# Nanobody mutations at a strand surface of a Streptomyces YCII-related protein

The site on this YCII-related domain-containing protein from Streptomyces posed a mixed chemical problem. Its strands present hydrophobic side chains, which favor burial, beside histidine, serine and glutamine, which need hydrogen-bond partners when covered. The binder was a 125-residue nanobody, numbered sequentially along the chain, as was the target.

Target sequence: MYLVHAQFAPPAVGGMWGEEMHLAGEEIRRDPRVQHVSCHPDGPSGPVLGVFVLARTVEAAEEQVAELCHTALRASPGLSGWRLARCEVVLSVLS

Starting nanobody: DVQLVESGGGSVQAGGSLRLSCAASGKISSILFYGWFRQAPGKEREGVAAGFVSTGNTYYADSVKGRFTVSLDNAENTVYLQMNSLKPEDTALYYCAADVQGRDSSGNVVFILYWGQGTQVTVSS

Predicted starting complex, target first:
């Protein structure tokens, strides 16, 4: 299991979370490989979702979470202009 | 606002036991993820044990299965790690992590991940 940080870039300086980012997190949480999604709204580099995902490799974890994030952004008109800036494993939670 | 404080670390001989505690303080409604991580000098931080309240699932690193038990007391907002049959290779700085339910500026429910500062466990042979 891996913790993946999905960092988002807002459409304008100082863009805020809101209901749409919360809904994106809920959409991601519905995937059966995802155990939990946490929020880091005030991270030093901007807003981040922490995604706990079951995957066999670091590369698979990052690819799966990136795909889920892109799907959630496309499905949310209120997230127009938001982008996935970074998607990387930050911890191997368990081997 | 929320702080996680680990305690219960120390020195023990191989085969001994320790119980780590992680007390969450501040404005807490509920904990939904709770876990323990460890880092030995010169090594990367690794997951030891994790629990997810929403699924009821618990997970352990293979190196600690059958020896360590993670638990949560929701009433006391405290995460525990019971460590039995300790080995020298368990020597590390142990960190707790927990997701605490909160609200964003619009009033939506969010889960914010917090980390403790760590407690040292040293197992001598």
């Amino acid at each position: 299991m891996y913790l993946v940080h999905a960092q988002f870039a807002p459409p304008a300086v100082g863009g805020m979370w809101g209901e749409e980012m919360h809904l994106a997190g809920e959409e991601i949480r519905r995937d059966p490989r995802v155990q939990h999604v946490s929020c880091h709204p005030d991270g030093p580099s901007g807003p981040v979702l922490g995604v706990f995902v079951l995957a066999r490799t670091v590369e698979a974890a990052e690819e799966q979470v990136a795909e889920l994030c892109h799907t959630a952004l496309r499905a949310s008109p209120g997230l127009s202009g938001w982008r996935l800036a970074r998607c990387e494993v930050v911890l191997s939670v368990l081997s | 606002d929320v702080q996680l404080v680990e305690s219960g670390g120390g020195s023990v001989q191989a085969g001994g036991s320790l119980r780590l505690s992680c007390a969450a303080s501040g404005k807490i409604s509920s904990i939904l993820f709770y876990g323990w991580f460890r880092q030995a000098p010169g090594k990367e931080r690794e997951g030891v044990a994790a629990g997810f309240v929403s699924t009821g699932n618990t997970y352990y690193a293979d190196s600690v299965k059958g020896r360590f038990t993670v638990s949560l007391d929701n009433a006391e907002n405290t995460v525990y790690l019971q460590m039995n049959s300790l080995k020298p290779e368990d020597t590390a700085l142990y960190y707790c992590a927990a997701d605490v339910q909160g609200r964003d500026s619009s009033g939506n429910v969010v889960f914010i991940l917090y980390w403790g500062q760590g407690t040292q466990v040293t197992v001598s042979s």

All structures and binding effects were computed, with outcomes reflecting how a structure prediction model judged each interface, and none was measured. Each variant was built on and compared with the current lead, initially the starting nanobody.

## F33I, F52T and D99Q

Predicted binding was weaker with F33I, F52T and D99Q. In the starting design, binder Phe33 (CDR1) and Phe52 (CDR2) both lay against the target's own Phe52, while binder Asp99 (CDR3) hydrogen-bonded to target His36. The variant could not be placed reliably. Losing the aromatic rings may have mattered, but no mutation was isolated.

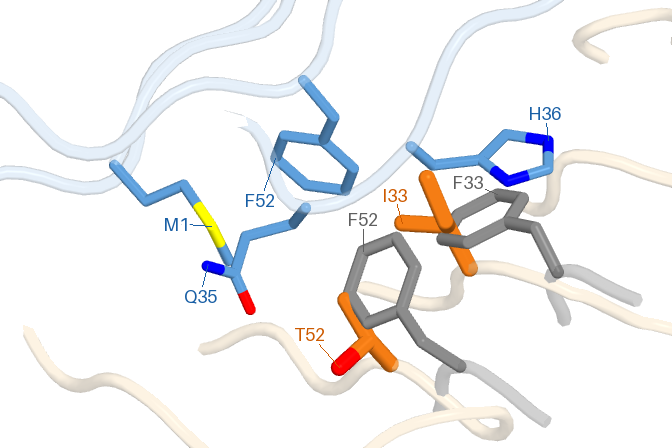
F52T and F33I are shown with old side chains in gray, new ones in orange, and target Met1, Gln35, His36 and Phe52 in blue. The close-ups each come from a single predicted structure, whose polar contacts are dashed; the text goes by what most predictions agree on, which may be fewer bonds.

## F52V and D99L

F52V with D99L also scored below the current lead, again without a dependable pose. Valine has less reach than the ring that had spanned target Met1, Gln35, His36 and Phe52, and leucine cannot reproduce the aspartate's hydrogen bond. Either could have contributed.

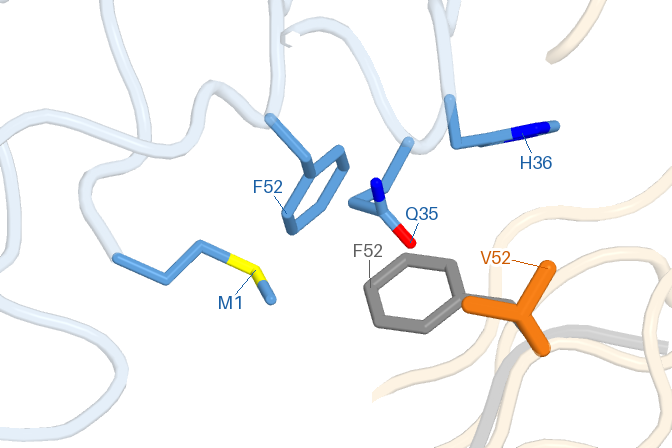
F52V is overlaid on the earlier pose beside target Met1, Gln35, His36 and Phe52.

## D99Y and L113M

D99Y and L113M, both in CDR3, were predicted to strengthen binding, and this variant became the current lead. Tyr99 exchanged the aspartate's bond to target His36 for bonds to Ser38 and His40, and rested against Leu3 and Phe52. A ring bearing a hydroxyl plausibly suited this mixed surface. Binder residue 113 left target His40 and only grazed Leu3, Phe52 and Leu91. The pose also shifted, so neither mutation could take sole credit.

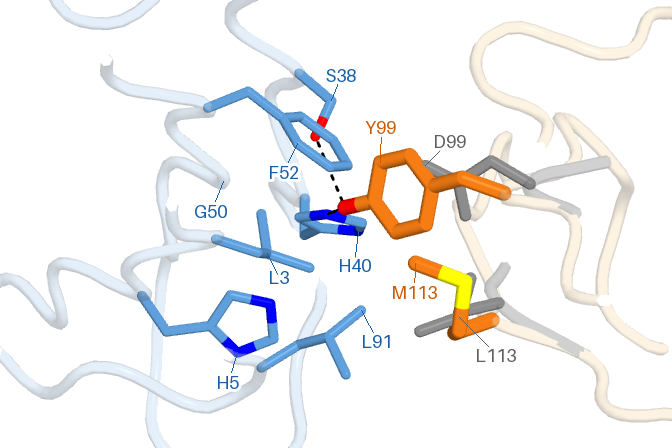
D99Y and L113M are shown near target Leu3, Ser38, His40, Phe52 and Leu91, with the old binder overlaid on the new pose.

## F33Y and A50S

F33Y with A50S scored far below the current lead. Binder Phe33 had contacted target Phe52 and Val93, and Ala50 (CDR2) had brushed Met1 and Val93. Both mutations added hydroxyls beside nonpolar groups, possibly incurring a desolvation cost, though the pose was too uncertain to tell.

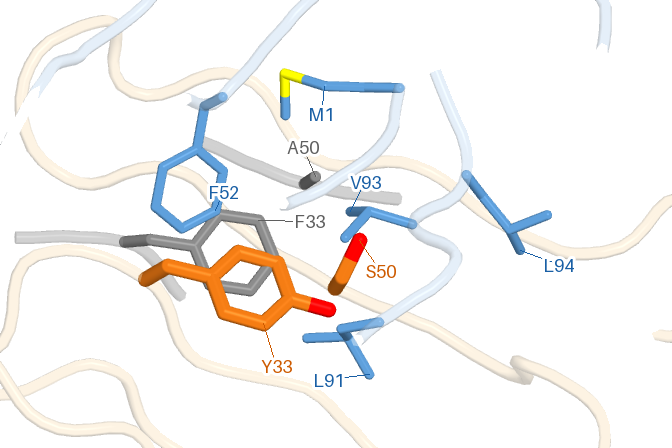
F33Y and A50S are shown near target Met1, Phe52 and Val93.

## S30G, L32H and Y99A

Predicted binding was much weaker with S30G, L32H and Y99A, and no clear pose emerged. In CDR1, Ser30 had made no persistent contact, while Leu32 had leaned on target His36. Alanine removed the ring and hydroxyl through which Tyr99 engaged target Ser38, His40 and Phe52, a plausible but unisolated cause.

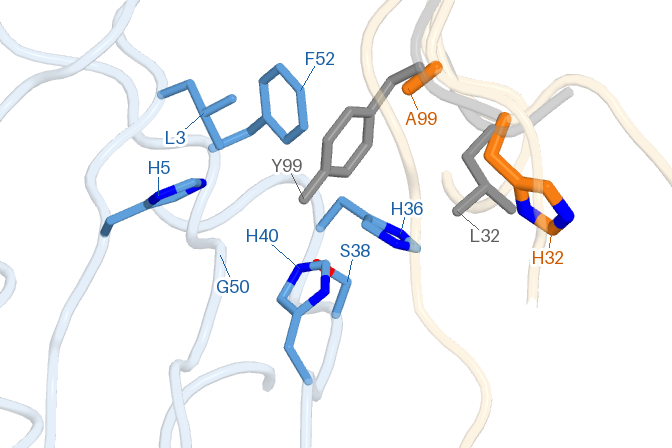
Y99A and L32H are overlaid on the earlier pose near target His36, Ser38, His40 and Phe52.

## V109L

V109L was predicted to be harmful. This CDR3 side chain skimmed target Pro41 as valine and Cys39 as leucine. Such marginal contacts did not explain the result.

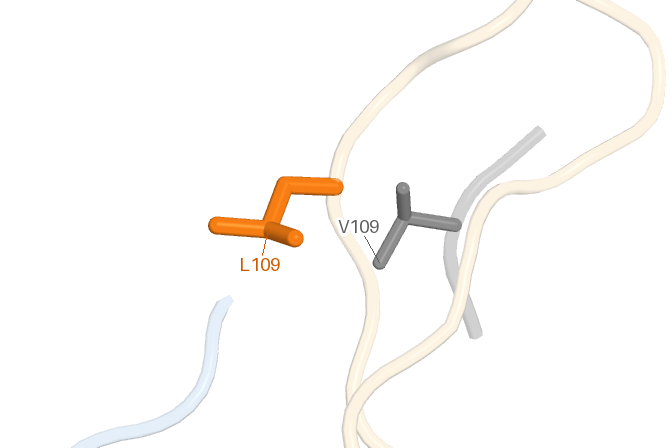
V109L is shown with no target residue near enough to be drawn.

## L32G

L32G scored far above the current lead and replaced it. Removing the leucine side chain left only a faint contact with target His36. In CDR2, however, Ser54 gained a hydrogen bond to the backbone of target Gln35, and Thr55 bonded to the same residue. Binder Phe111 lost its hold on target His40, and Asn108 its packing against Asp42. Glycine's small size or flexibility may have let CDR2 settle against the strand.

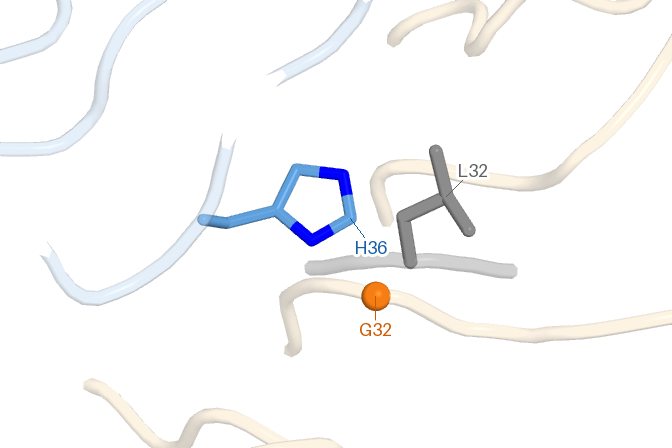
L32G is shown beside target His36.

## F52N, F111Y and M113A

Together, F52N, F111Y and M113A were predicted to weaken binding greatly, leaving the orientation unresolved. Asparagine replaced a ring that had covered target Met1, Gln35 and Phe52. Tyrosine added a hydroxyl to the CDR3 ring lying against target His36 and Ser38, and alanine shortened the lightly engaged Met113. Their effects could not be separated.

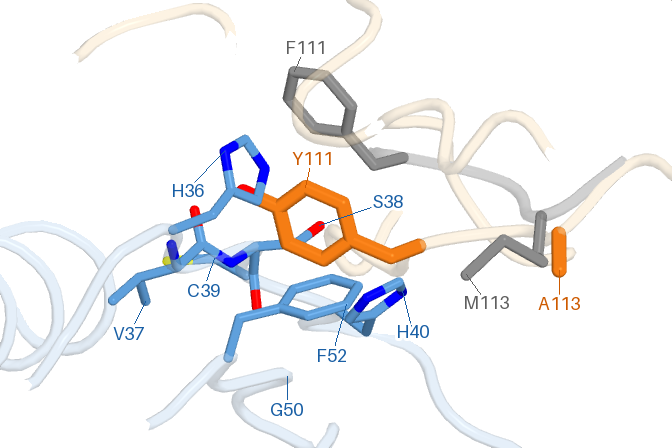
F111Y and M113A are overlaid on the earlier pose near target His36, Ser38, His40 and Phe52.

## F33L, Y99D and F111Y

F33L, Y99D and F111Y scored far below the current lead. The variant gave up the rings at binder positions 33 and 99, both of which had met target Phe52, and again added a hydroxyl at 111. Without a trustworthy pose, lost packing remained only a possible explanation.

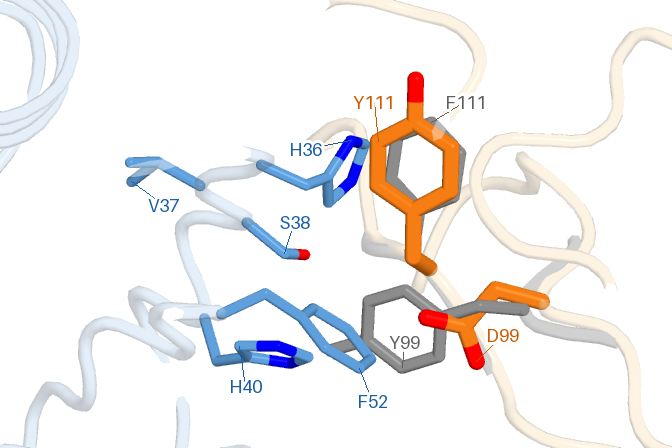
Y99D and F111Y are overlaid on the earlier pose near target His36, Ser38, His40 and Phe52.

## G32I, Y99D and N108S

Predicted binding was much weaker with G32I, Y99D and N108S, and the placement was again uncertain. Isoleucine restored bulk near target His36, aspartate replaced the tyrosine bonded to target His40, and serine shortened a CDR3 residue that had reached target Pro41 and Asp42. Any of these could have contributed.

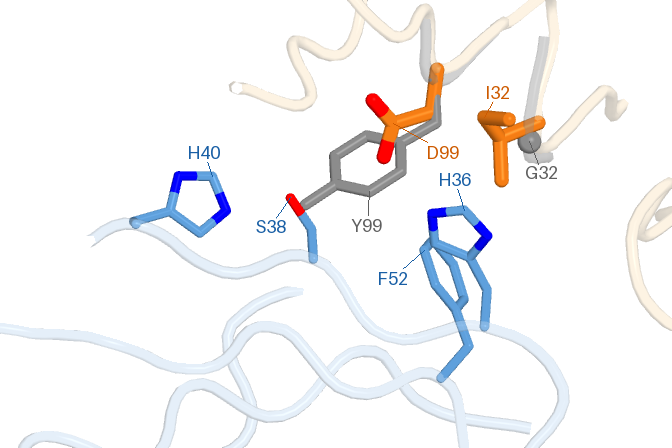
Y99D and G32I are overlaid on the earlier pose near target His36, Ser38, His40 and Phe52.

## F52L

F52L alone was predicted to be very harmful. Leucine still touched target Met1, Gln35 and Phe52, and added His36. However, binder Ser54 and Thr55 lost their hydrogen bonds to target Gln35, with Ser54 turning to His36. The flat ring may therefore have positioned CDR2 in a way that a branched hydrophobic side chain could not.

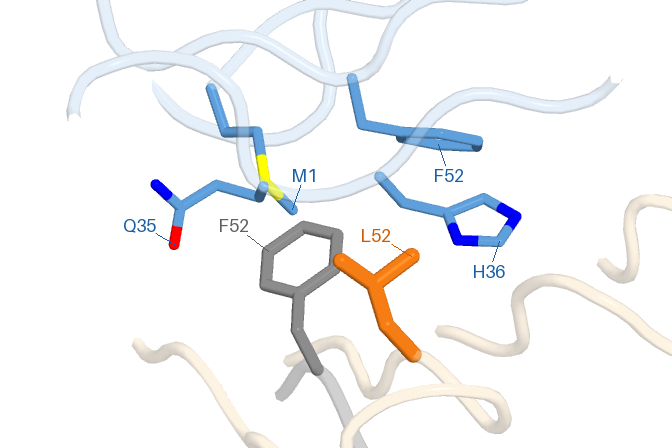
F52L is shown beside target Met1, Gln35, His36 and Phe52.

## F52L, Y59F and Y99D

F52L, Y59F and Y99D scored far below the current lead, and the binder adopted a different pose. Binder Tyr59 (CDR2) had hydrogen-bonded to target Gln35, whereas the hydroxyl-free Phe59 sat against Phe52 and the Leu91 to Val93 stretch. Binder Leu52 lost target Met1 and Gln35, and Asp99 bonded to His36 rather than His40. Since F52L alone had scored poorly, the cost of the other mutations was unclear.

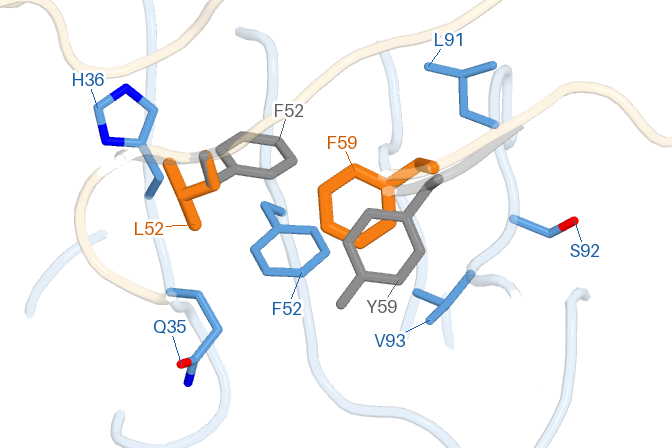
Y59F and F52L are shown near target Gln35, Phe52, Leu91 and Val93, with the old binder overlaid on the new pose.

## F111E and M113L

F111E with M113L was predicted to weaken binding. Glu111 stayed against target His36 and Ser38 and gained a hydrogen bond to His36, while its backbone bond moved from Ser38 to His40. Leu113 retained only a slight touch on target Leu91, and binder Asn108 left Pro41. The new bond was evidently insufficient, but the responsible mutation was not identified.

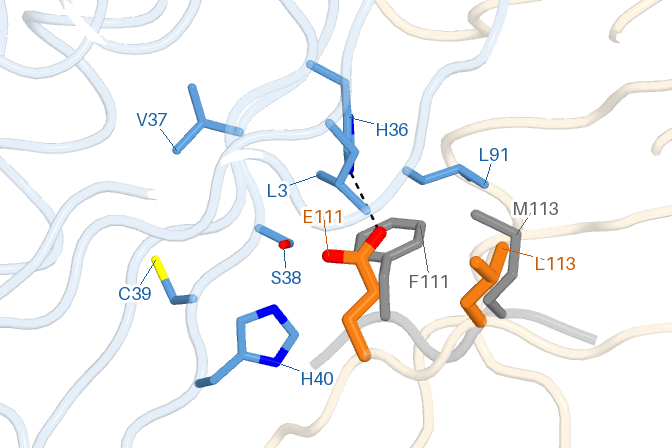
F111E and M113L are shown near target His36, Ser38, His40 and Leu91.

## Y99E

Predicted binding was weaker with Y99E. Tyrosine had bonded to target His40 and covered His36, Ser38 and Phe52. Glutamate bonded to His36 and Ser38 instead, keeping close packing only with Phe52. Binder Ser106 and Asn108 also lost their bonds to target Asp42. With this CDR3 sequence, the new polar contacts apparently did not compensate for the ring.

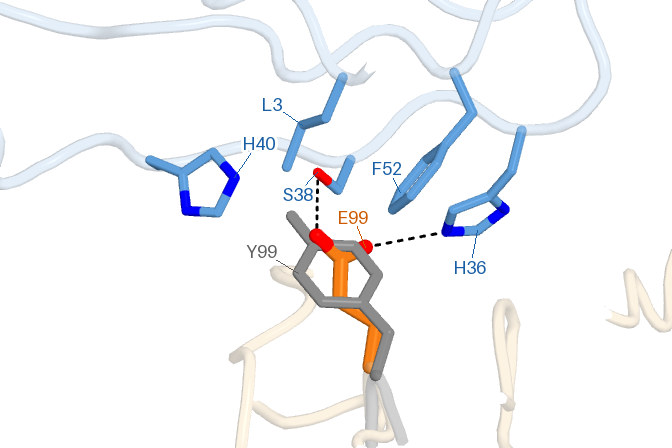
Y99E is shown near target His36, Ser38, His40 and Phe52.

## G32H

G32H was predicted to weaken binding sharply. Histidine pressed against target His36, which glycine had hardly reached, while CDR3 lost contacts with target His40, Pro41 and Asp42. As with leucine, filling this space appeared unfavorable, perhaps because it disturbed the neighboring loops.

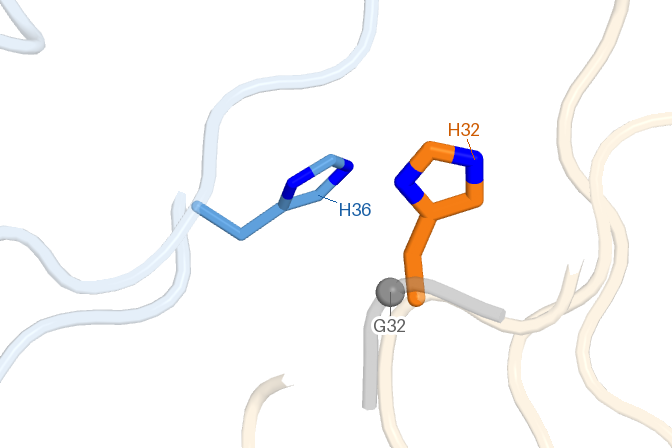
G32H is shown beside target His36.

## Y99E, F111E and I112P

Y99E, F111E and I112P together scored above the current lead and were retained. Glu99 now bonded to target Ser38 and His40, while Glu111 bonded to His36 and paired its backbone with that of Cys39. Binder Asn108 and Val110 reached target Trp17, and an unfavorable approach between binder Asp104 and target Asp42 disappeared.

Binder Ile112 had made no lasting contact, and Pro112 only grazed target His40. Proline may have constrained CDR3 so that each glutamate met a different histidine. Each glutamate had previously appeared in a lower-scoring variant, but I112P was never tested alone, so the gain belonged to the combination.

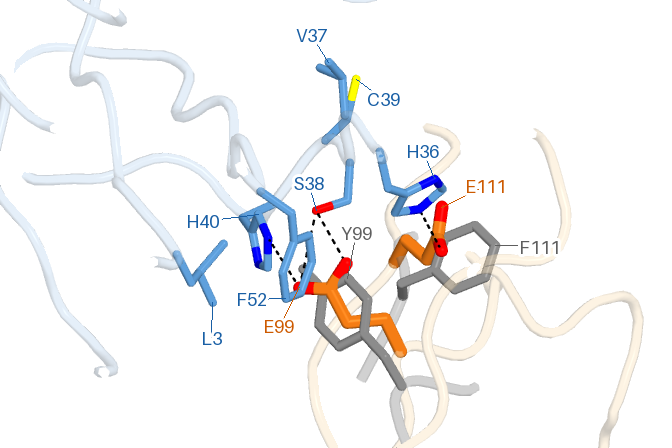
Y99E and F111E are shown near target His36, Ser38, Cys39, His40 and Phe52.

## The final design

This variant was the best overall, with a confidently modelled interface and much stronger predicted binding than the start. Its net mutations were L32G, D99E, F111E, I112P and L113M.

Final nanobody: DVQLVESGGGSVQAGGSLRLSCAASGKISSIGFYGWFRQAPGKEREGVAAGFVSTGNTYYADSVKGRFTVSLDNAENTVYLQMNSLKPEDTALYYCAAEVQGRDSSGNVVEPMYWGQGTQVTVSS

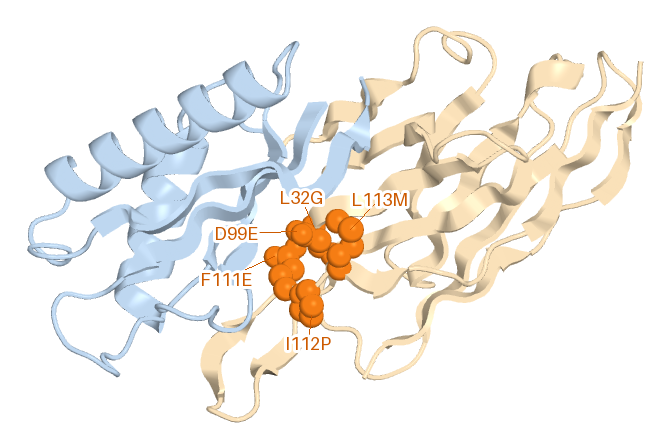
The final complex is shown with the target in pale blue, the binder in pale orange, and side chains differing from the start as orange spheres.

## What the predictions favored

The predictions favored nonpolar cover over target Met1, Phe52, Leu91 and Val93, supplied by binder Phe33, Phe52, Met113 and framework Phe37 and Trp115. Of these, only binder Phe52 was mutated alone, and its ring was strongly preferred to leucine. Target Gln35 was served by hydrogen bonds from binder Ser54, Thr55, Asn57 and Tyr59, with glycine at position 32 apparently helping CDR2 approach.

Target His36, Ser38 and His40 favored well-placed polar partners: tyrosine at binder position 99, or, better, glutamates at 99 and 111 together with Pro112. The predictions argued against bulk at 32, leucine at 52 or 109, and glutamate at 99 without the accompanying CDR3 mutations. Added hydroxyls at 33 and 50 also looked unfavorable, though they were tested only together.